The target was a reverse transcriptase-like protein from Burkholderiales, with this sequence: MPHPQWRTLCTKKEWRAAAKRVGHANPEASALDSALFEIMQSQADQQGLSLTALFDQRALEAERLRHLRSQKQELSLQIYRAKQAHKLARPGQWNVWFDGSAKPNPGACRCGALLRSPQGQEWHYSVSLRNGSSSDAEYQALIAALELALQHGARVLYVFGDSRVILDDVQASIAEASAVLSNWREQALALVAQFETVHWCWIPRALNGAADQLASGN

The starting design was a 63-residue minibinder: MLTEAERARRTLMSLIRRFMEEAKAEGKPYTVENSLEVQQPDGSRERFTLDFNINPDGTAEAR

Here is the predicted structure of the unmutated complex.
Amino acid sequence: MPHPQWRTLCTKKEWRAAAKRVGHANPEASALDSALFEIMQSQADQQGLSLTALFDQRALEAERLRHLRSQKQELSLQIYRAKQAHKLARPGQWNVWFDGSAKPNPGACRCGALLRSPQGQEWHYSVSLRNGSSSDAEYQALIAALELALQHGARVLYVFGDSRVILDDVQASIAEASAVLSNWREQALALVAQFETVHWCWIPRALNGAADQLASGN
Amino acid sequence: MLTEAERARRTLMSLIRRFMEEAKAEGKPYTVENSLEVQQPDGSRERFTLDFNINPDGTAEAR
């Protein structure tokens, strides 16, 4: 076989036929290679192709099949991630997801919130702001999520986010809270006080994709 | 009783007023582009947008 890559384009039947032609239980690689070459040359002849043309066709088809498998795997992963995010949601409850970003940081800020009612109605909120830090954008996203939930009559709310910094800060004692974020924290707590109960739920970024997309500027 | 459109505008205005209060408190302007998409359980969707320039004195001008 003139090109080593052609060996990977031969079928198991073709390899078995090469082994039968050599007639050994453990044949040498060069003998297998020569037998395989003869089998593939005969097959090319039957198709009216040069050996190069035969393997060019197989390489193109292999490339096409790899692409299709990659697309199928990507879609399957997207469906799996969506199902896992739904499992974290509290059915029959008010749920809100939030995220914010600044790109560059500091820079242009964008905030996203997704509110879901106990009945499955959804509100997808996004806002573009001027400059700030990523922490500013994340706190503003939390404040928007709380306001959105209050405007729709939520009394018990489950709040989901992927920022440890913000979720820890909003739950911290005054002694442990960030001084730099204190104005945001005060606004968030004023909104929280209007609920009967707020449940804080940290989730991995991979499971916060809907809020991240709303916060990504699209 | 409010329609979905009236409720959406009320929600967007409530958020705008919050930015107006922040602009005044900090003495800095905001450009606010905000949108709300309402999705029903049957999958139907409707999108509402309300954009403002907010001045450092807390006043706002529609865009």

Every structure and every effect on binding described here came from computation, and none was measured.

The first variant put phenylalanine in place of Arg7 and methionine in place of Arg18, both in the binder's helix, and it scored far below the starting design, our template. Arg7 had rested against the target's His152. Arg18 had lain across the target's Ile143 and Leu191 while forming a salt bridge with its Glu147. Methionine could supply no such charge, a plausible cost, but the variant had no reliable pose and neither change could be blamed alone.

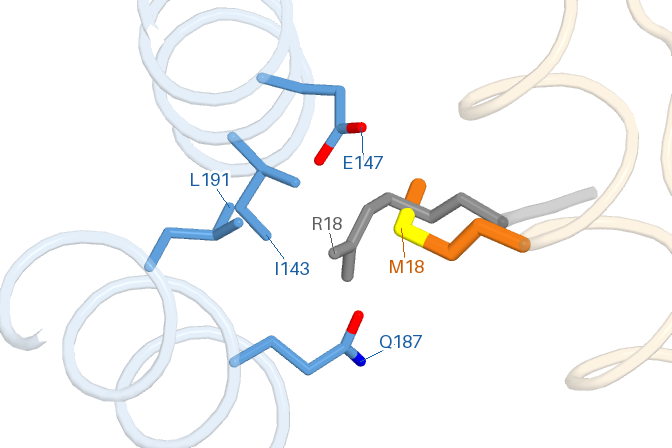
Methionine in place of Arg18, overlaid on the template's pose, with the old side chain gray, the new one orange, and target residues Ile143, Glu147, Gln187 and Leu191 blue. These views use one predicted model apiece and draw its polar contacts as dashes; the discussion ignores those that don't recur across predictions.

Valine in place of Thr11, with asparagine in place of Glu37, left computed binding about the same. In the helix, Thr11 had only grazed the target, and valine settled against the target's Gln151. On the binder's first strand, position 37 kept its backbone hydrogen bond to the target's His124. That bond needed no side-chain atoms, which probably explained the tolerance.

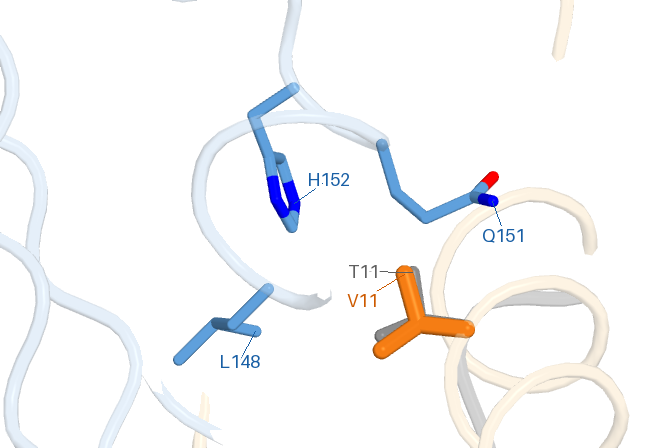
Valine in place of Thr11, near target Leu148, Gln151 and His152.

Proline in place of Leu36, tyrosine in place of Val38 and glutamate in place of Pro41 were together predicted to impair binding severely. The two strand residues had covered the target's Gln121, Trp123 and Tyr125, and Pro41, in the following loop, had met its Gly120 and Gln121. No dependable pose emerged. Proline, with its constrained backbone and missing amide hydrogen, may have distorted the strand, though the other changes could also have contributed.

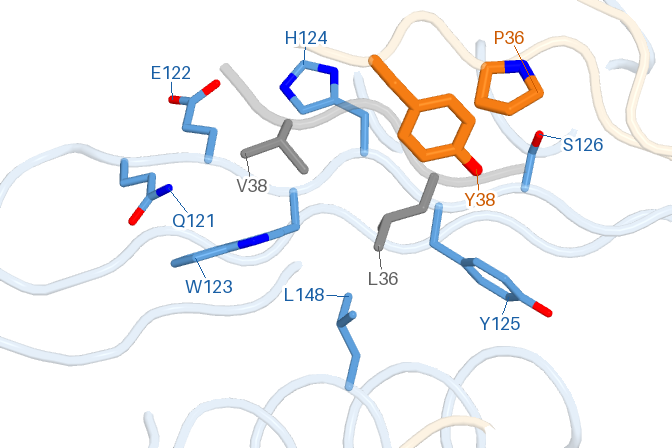
Tyrosine in place of Val38 and proline in place of Leu36, overlaid on the template's pose beside target Gln121, Trp123 and Tyr125.

With tyrosine in place of Arg18 and phenylalanine in place of Glu37, computed binding went down. Tyrosine kept the packing on the target's Ile143 and Leu191 and reached its Gln187, but offered Glu147 a hydrogen bond where there had been a salt bridge. Phenylalanine added packing on the target's His124, while the binder's Ser35 lost a side-chain hydrogen bond to the target's Ser126. The added packing apparently did not repay the polar losses.

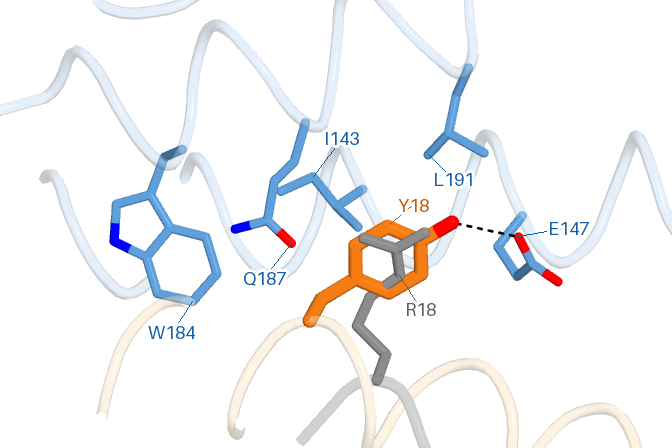
Tyrosine in place of Arg18, among target Ile143, Glu147, Gln187 and Leu191.

A variant with lysine in place of Leu12 and tryptophan in place of Arg18 was a much poorer predicted binder. It could not be placed on the target with confidence, so its contacts were unknown. Lysine brought a charge to a helix position that had leaned on the target's Tyr125, and tryptophan removed the charge facing the target's Glu147. Either might have hurt.

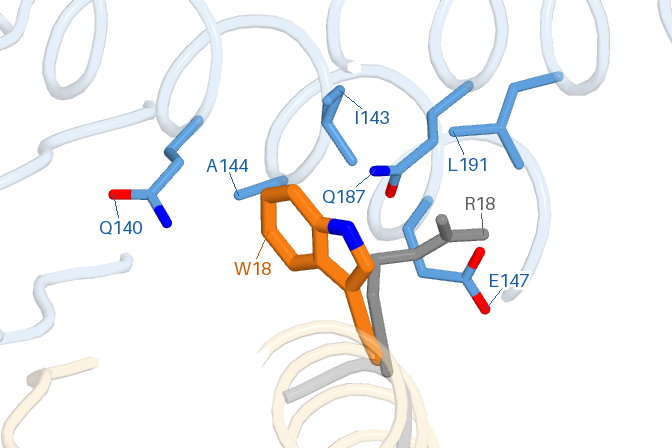
Tryptophan in place of Arg18, overlaid on the template's pose near target Ile143, Glu147 and Leu191.

Aspartate in place of Pro29, with phenylalanine in place of Leu36, was computed to be strongly unfavorable. Pro29, in a binder loop, had hardly reached the target's Arg130, whereas Leu36 had sat against its Trp123 and Tyr125. A rigid ring might have crowded those aromatics, or the loop might have missed its proline, but the pose was too uncertain to tell.

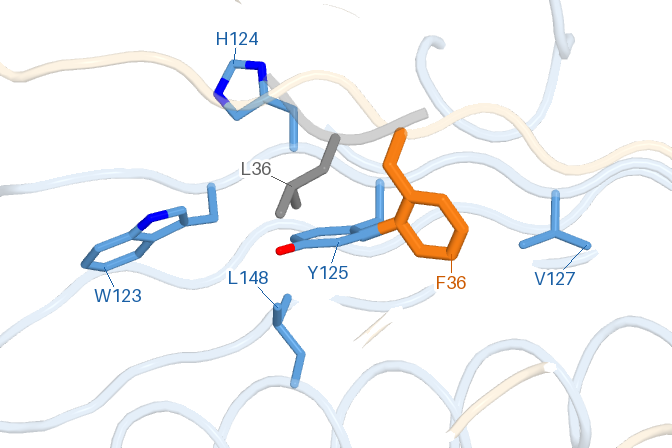
Phenylalanine in place of Leu36, beside target Trp123, Tyr125 and Leu148.

Methionine in place of Glu33 and aspartate in place of Glu37 scored about level with the template. Both strand positions kept their backbone hydrogen bonds, to the target's Ser128 and His124 respectively, and methionine added packing on Ser128. The binder's Asn34 and Gln40 also gained hydrogen bonds to the target's Tyr125 and Gln121. Here, extra contacts brought no clear predicted benefit.

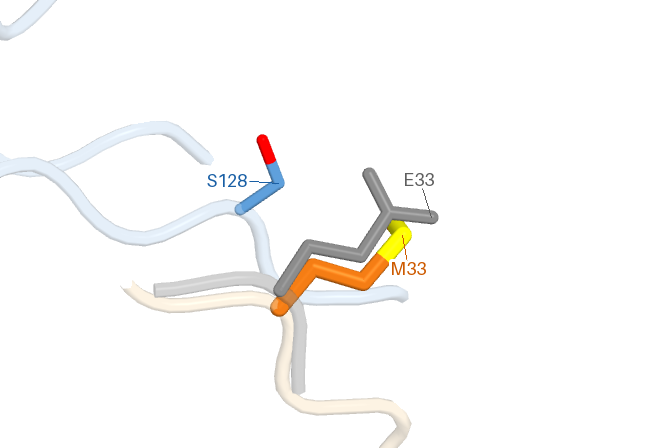
Methionine in place of Glu33, next to target Ser128.

Tyrosine in place of Leu15 and aspartate in place of Gln39 were predicted to impair binding. Leu15, in the helix, had nestled among the target's Tyr125, Ala144 and Glu147. Tyrosine kept these neighbors and bonded to the target's backbone at Ala144 and Leu148, but the binder's Ser14 and Ser35 lost hydrogen bonds. On the strand, aspartate brought a negative charge close to the target's Glu122. Repulsion there, or the bulk of the new ring, could have outweighed the gains.

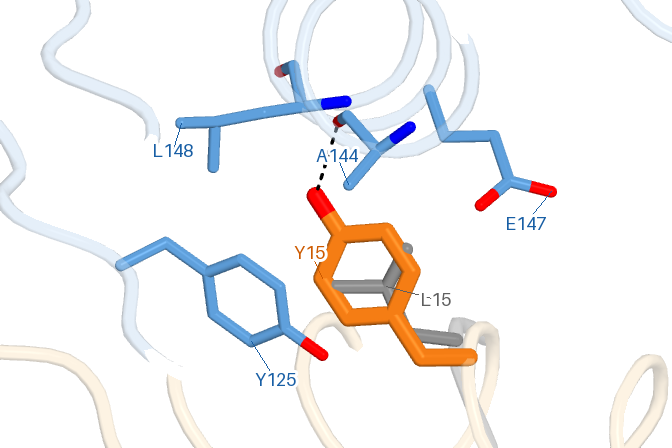
Tyrosine in place of Leu15, among target Tyr125, Ala144, Glu147 and Leu148.

With leucine in place of Asn34 and phenylalanine in place of Leu36, computed binding dropped sharply. The original strand residues had together covered the target's Trp123, Tyr125 and Val127, and the variant gave no trustworthy pose. Phenylalanine at 36 had now appeared in two large losses, suggesting limited room there, although neither variant tested it alone.

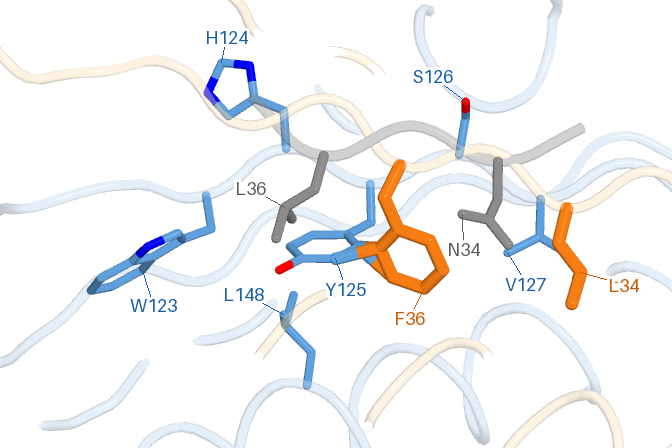
Leucine in place of Asn34 and phenylalanine in place of Leu36, beside target Trp123, Tyr125 and Val127.

Arginine in place of Ser14 and threonine in place of Gln39 were computed to be roughly neutral. In the helix, serine's hydrogen bonds to the target's Glu147 and Gln151 gave way to packing on Gln151, while threonine preserved the strand's backbone bond to the target's Glu122. The binder's Glu22 left the target's Trp184 and paired with its Arg130, so gains and losses may have balanced.

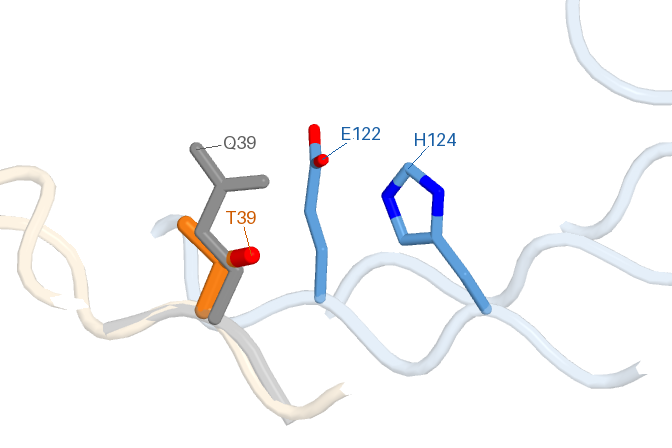
Threonine in place of Gln39, near target Glu122 and His124.

Glutamate in place of Arg18, arginine in place of Glu26 and leucine in place of Val38 made a far poorer predicted binder. In the template, Glu26 on the helix had no lasting target contact, and Val38 touched the target's Gln121 and Trp123. Reversing the charge opposite the target's Glu147 was a natural suspect, but with combined changes and no credible pose, that remained an inference.

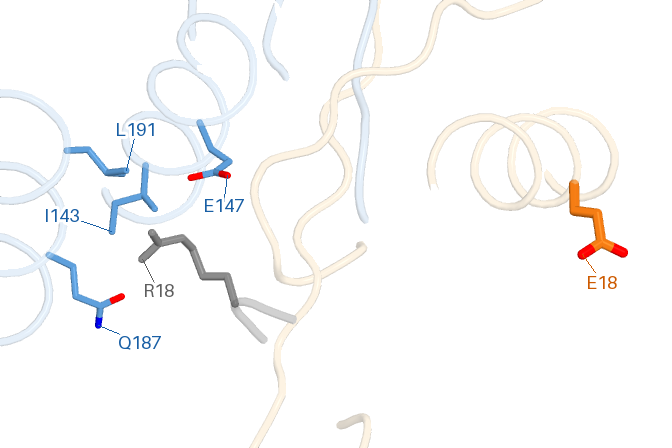
Glutamate in place of Arg18, overlaid on the template's pose near target Ile143, Glu147 and Leu191.

Tryptophan in place of Arg18, this time with histidine in place of Ser35, scored far below the template. Tryptophan lay against the target's Ile143, Gln187 and Leu191, but the salt bridge to Glu147 was gone. Histidine held the strand's backbone bond to the target's Ser126 and lost the additional bond that serine had made. Once more, aromatic packing seemed a poor substitute for polar contacts.

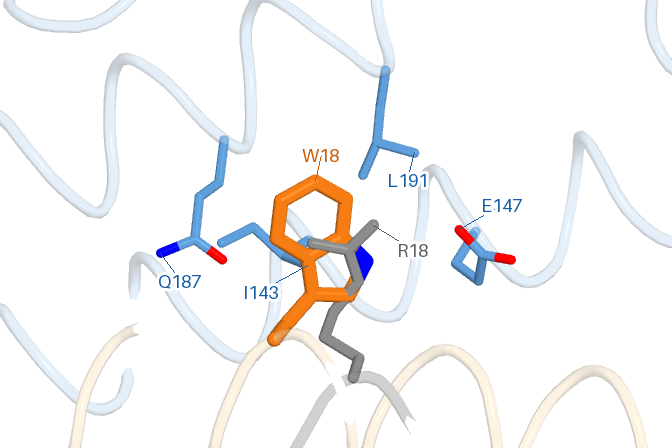
Tryptophan in place of Arg18, among target Ile143, Glu147, Gln187 and Leu191.

Valine in place of Asn34 and aspartate in place of Pro41 were predicted to impair binding greatly. Valine touched the target's Tyr125 and Val127 just as asparagine had, but aspartate gave up proline's hold on its Gly120 and Gln121. In the binder's helix, Leu12 came away from the target's Tyr125 and Ser14 lost its bond to Gln151. The cost may have come from the released loop, a shifted helix, or both.

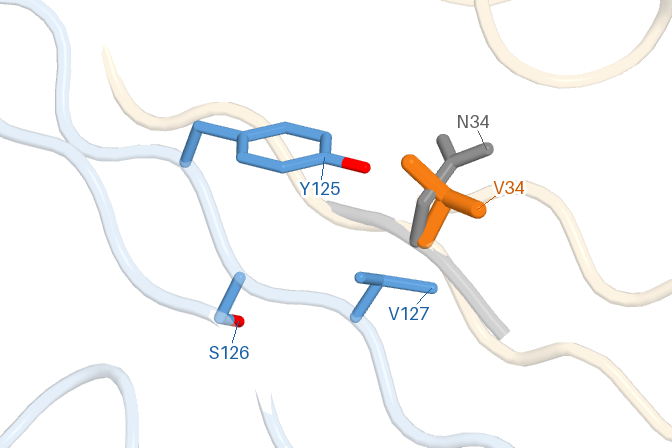
Valine in place of Asn34, beside target Tyr125, Ser126 and Val127.

With aspartate in place of Glu22, isoleucine in place of Glu33 and histidine in place of Gln39, computed binding went up. Histidine kept the backbone bond to the target's Glu122 and added packing against both Glu122 and His124. Isoleucine, a branched residue well suited to strands, retained the backbone bond to the target's Ser128, while the shorter aspartate in the helix lost touch with its Trp184. The histidine's packing and a steadier strand were plausible reasons, though neither was isolated. All three changes were carried forward into the new template.

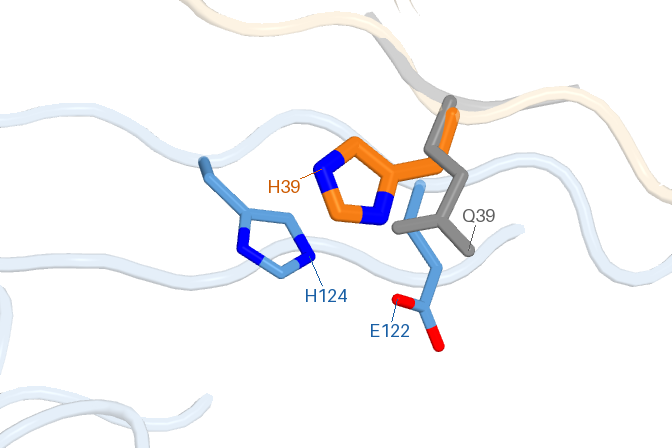
Histidine in place of Gln39, near target Glu122 and His124.

On that template, methionine in place of both Leu12 and Phe19, with glutamine in place of Ile33, made little difference to predicted binding. In the helix, Met12 only brushed the target's Tyr125, and Met19 kept phenylalanine's contact with its Leu129 but lost Val127. The binder's Leu15 picked up Val127, and glutamine added a hydrogen bond with the target's Ser128, perhaps compensating. These changes were not kept.

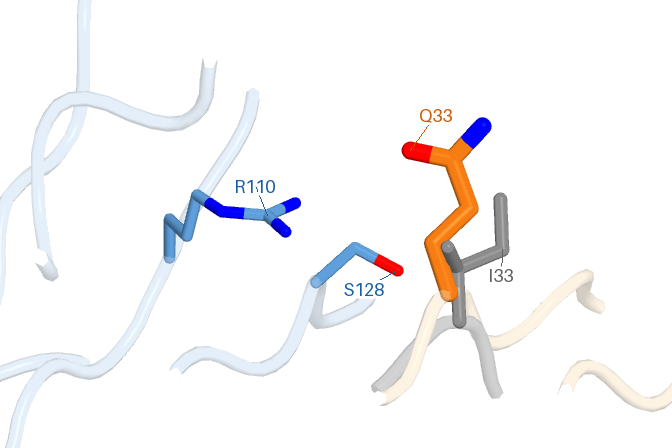
Glutamine in place of Ile33, near target Arg110 and Ser128.

Valine in place of Arg18, threonine in place of His39 and leucine in place of Pro41 scored on a par with the template. Valine met the target's Ile143 and Trp184, and the binder's Arg17 took over the salt bridge to the target's Glu147. That handover may explain why losing Arg18 was tolerated here: what seemed to matter was that Glu147 had a positive partner. Threonine gave up histidine's packing, while leucine spread across the target's Gln119, Gly120 and Gln121.

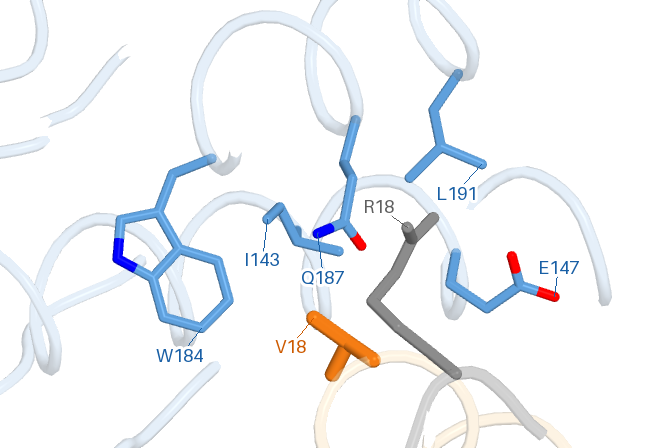
Valine in place of Arg18, among target Ile143, Glu147, Trp184 and Leu191.

Glutamate in place of Tyr30 and methionine in place of Ile33 left computed binding essentially unchanged. Tyr30, early in the strand, had packed against the target's Arg130 and hydrogen-bonded to it. Glutamate bonded to that arginine's backbone and also touched Leu129, and methionine again rested on the target's Ser128. The binder's Glu26 lost a salt bridge it had made with Arg130 in this template, possibly offsetting the gains.

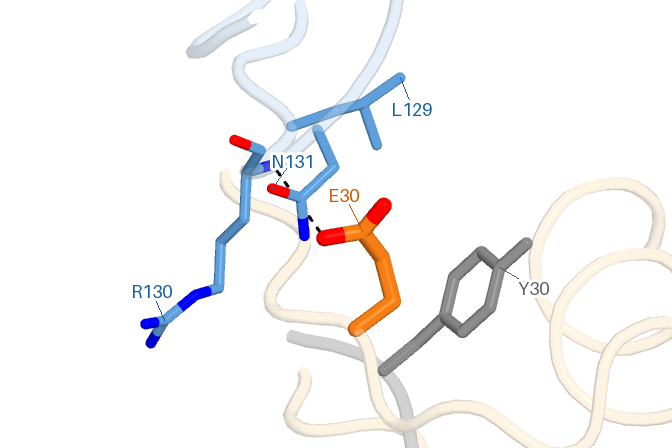
Glutamate in place of Tyr30, beside target Leu129, Arg130 and Asn131.

Tyrosine in place of Phe19 and glutamine in place of Tyr30 were predicted to improve binding. Tyrosine preserved the ring's packing on the target's Val127 and Leu129 and added a hydrogen bond to its Tyr125. Glutamine stayed against the target's Arg130 and bonded to its backbone, although the binder's Ser14 lost its bond to the target's Gln151. Adding a polar contact while keeping the aromatic packing may have helped, but the credit belonged to the pair, and both changes were kept.

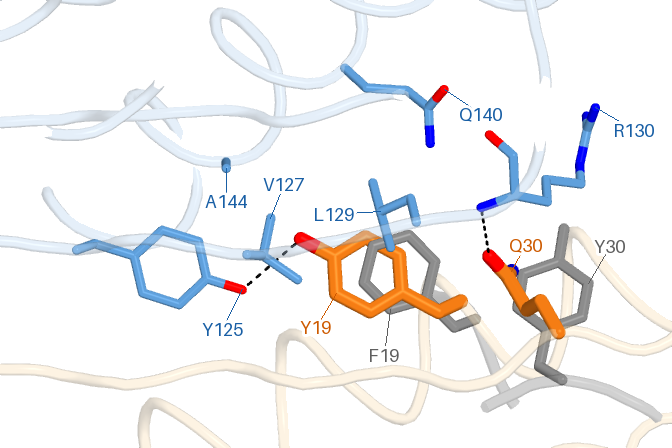
Tyrosine in place of Phe19 and glutamine in place of Tyr30, near target Tyr125, Val127, Leu129 and Arg130.

That variant was the best overall and a far better predicted binder than the starting design. It carried Tyr19, Asp22, Gln30, Ile33 and His39, and in its final model Asp22 touched the target's Trp184 and formed a salt bridge with its Arg130.

Its sequence was: MLTEAERARRTLMSLIRRYMEDAKAEGKPQTVINSLEVHQPDGSRERFTLDFNINPDGTAEAR

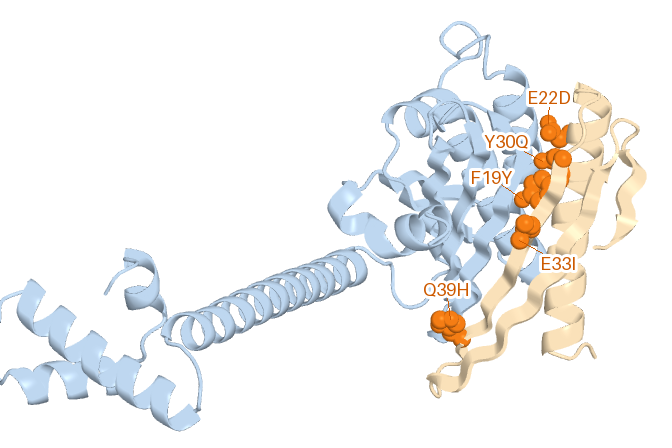
The whole final complex, with the target pale blue, the binder pale orange, and side chains that differ from the start as orange spheres.

So what did this target want from a binder? The predictions favored a strand whose positions 33, 35, 37 and 39 paired, backbone to backbone, with the target's Ser128, Ser126, His124 and Glu122. Positions 33, 37 and 39 accepted several side chains, with isoleucine at 33 and histidine at 39 in the best combination. Between them, the binder's moderately sized Asn34, Leu36 and Val38 covered the target's Trp123, Tyr125 and Val127. At either end, the predictions favored glutamine at 30 against the target's Arg130, and a nonpolar proline or leucine at 41 against its Gln121.

Along the helix, they favored leucines at 12 and 15 against the target's Tyr125, tyrosine at 19 over its Val127 and Leu129, and an arginine, at 18 or possibly 17, paired with its Glu147. Because changes always came in groups, the warnings were less certain position by position. The predictions disfavored variants with proline or phenylalanine at 36, leucine or valine at 34, histidine at 35, lysine at 12, tyrosine at 15, or an acid at 39 or 41. Most consistently, they disfavored replacing Arg18 when no other positive side chain stepped in to meet the target's Glu147.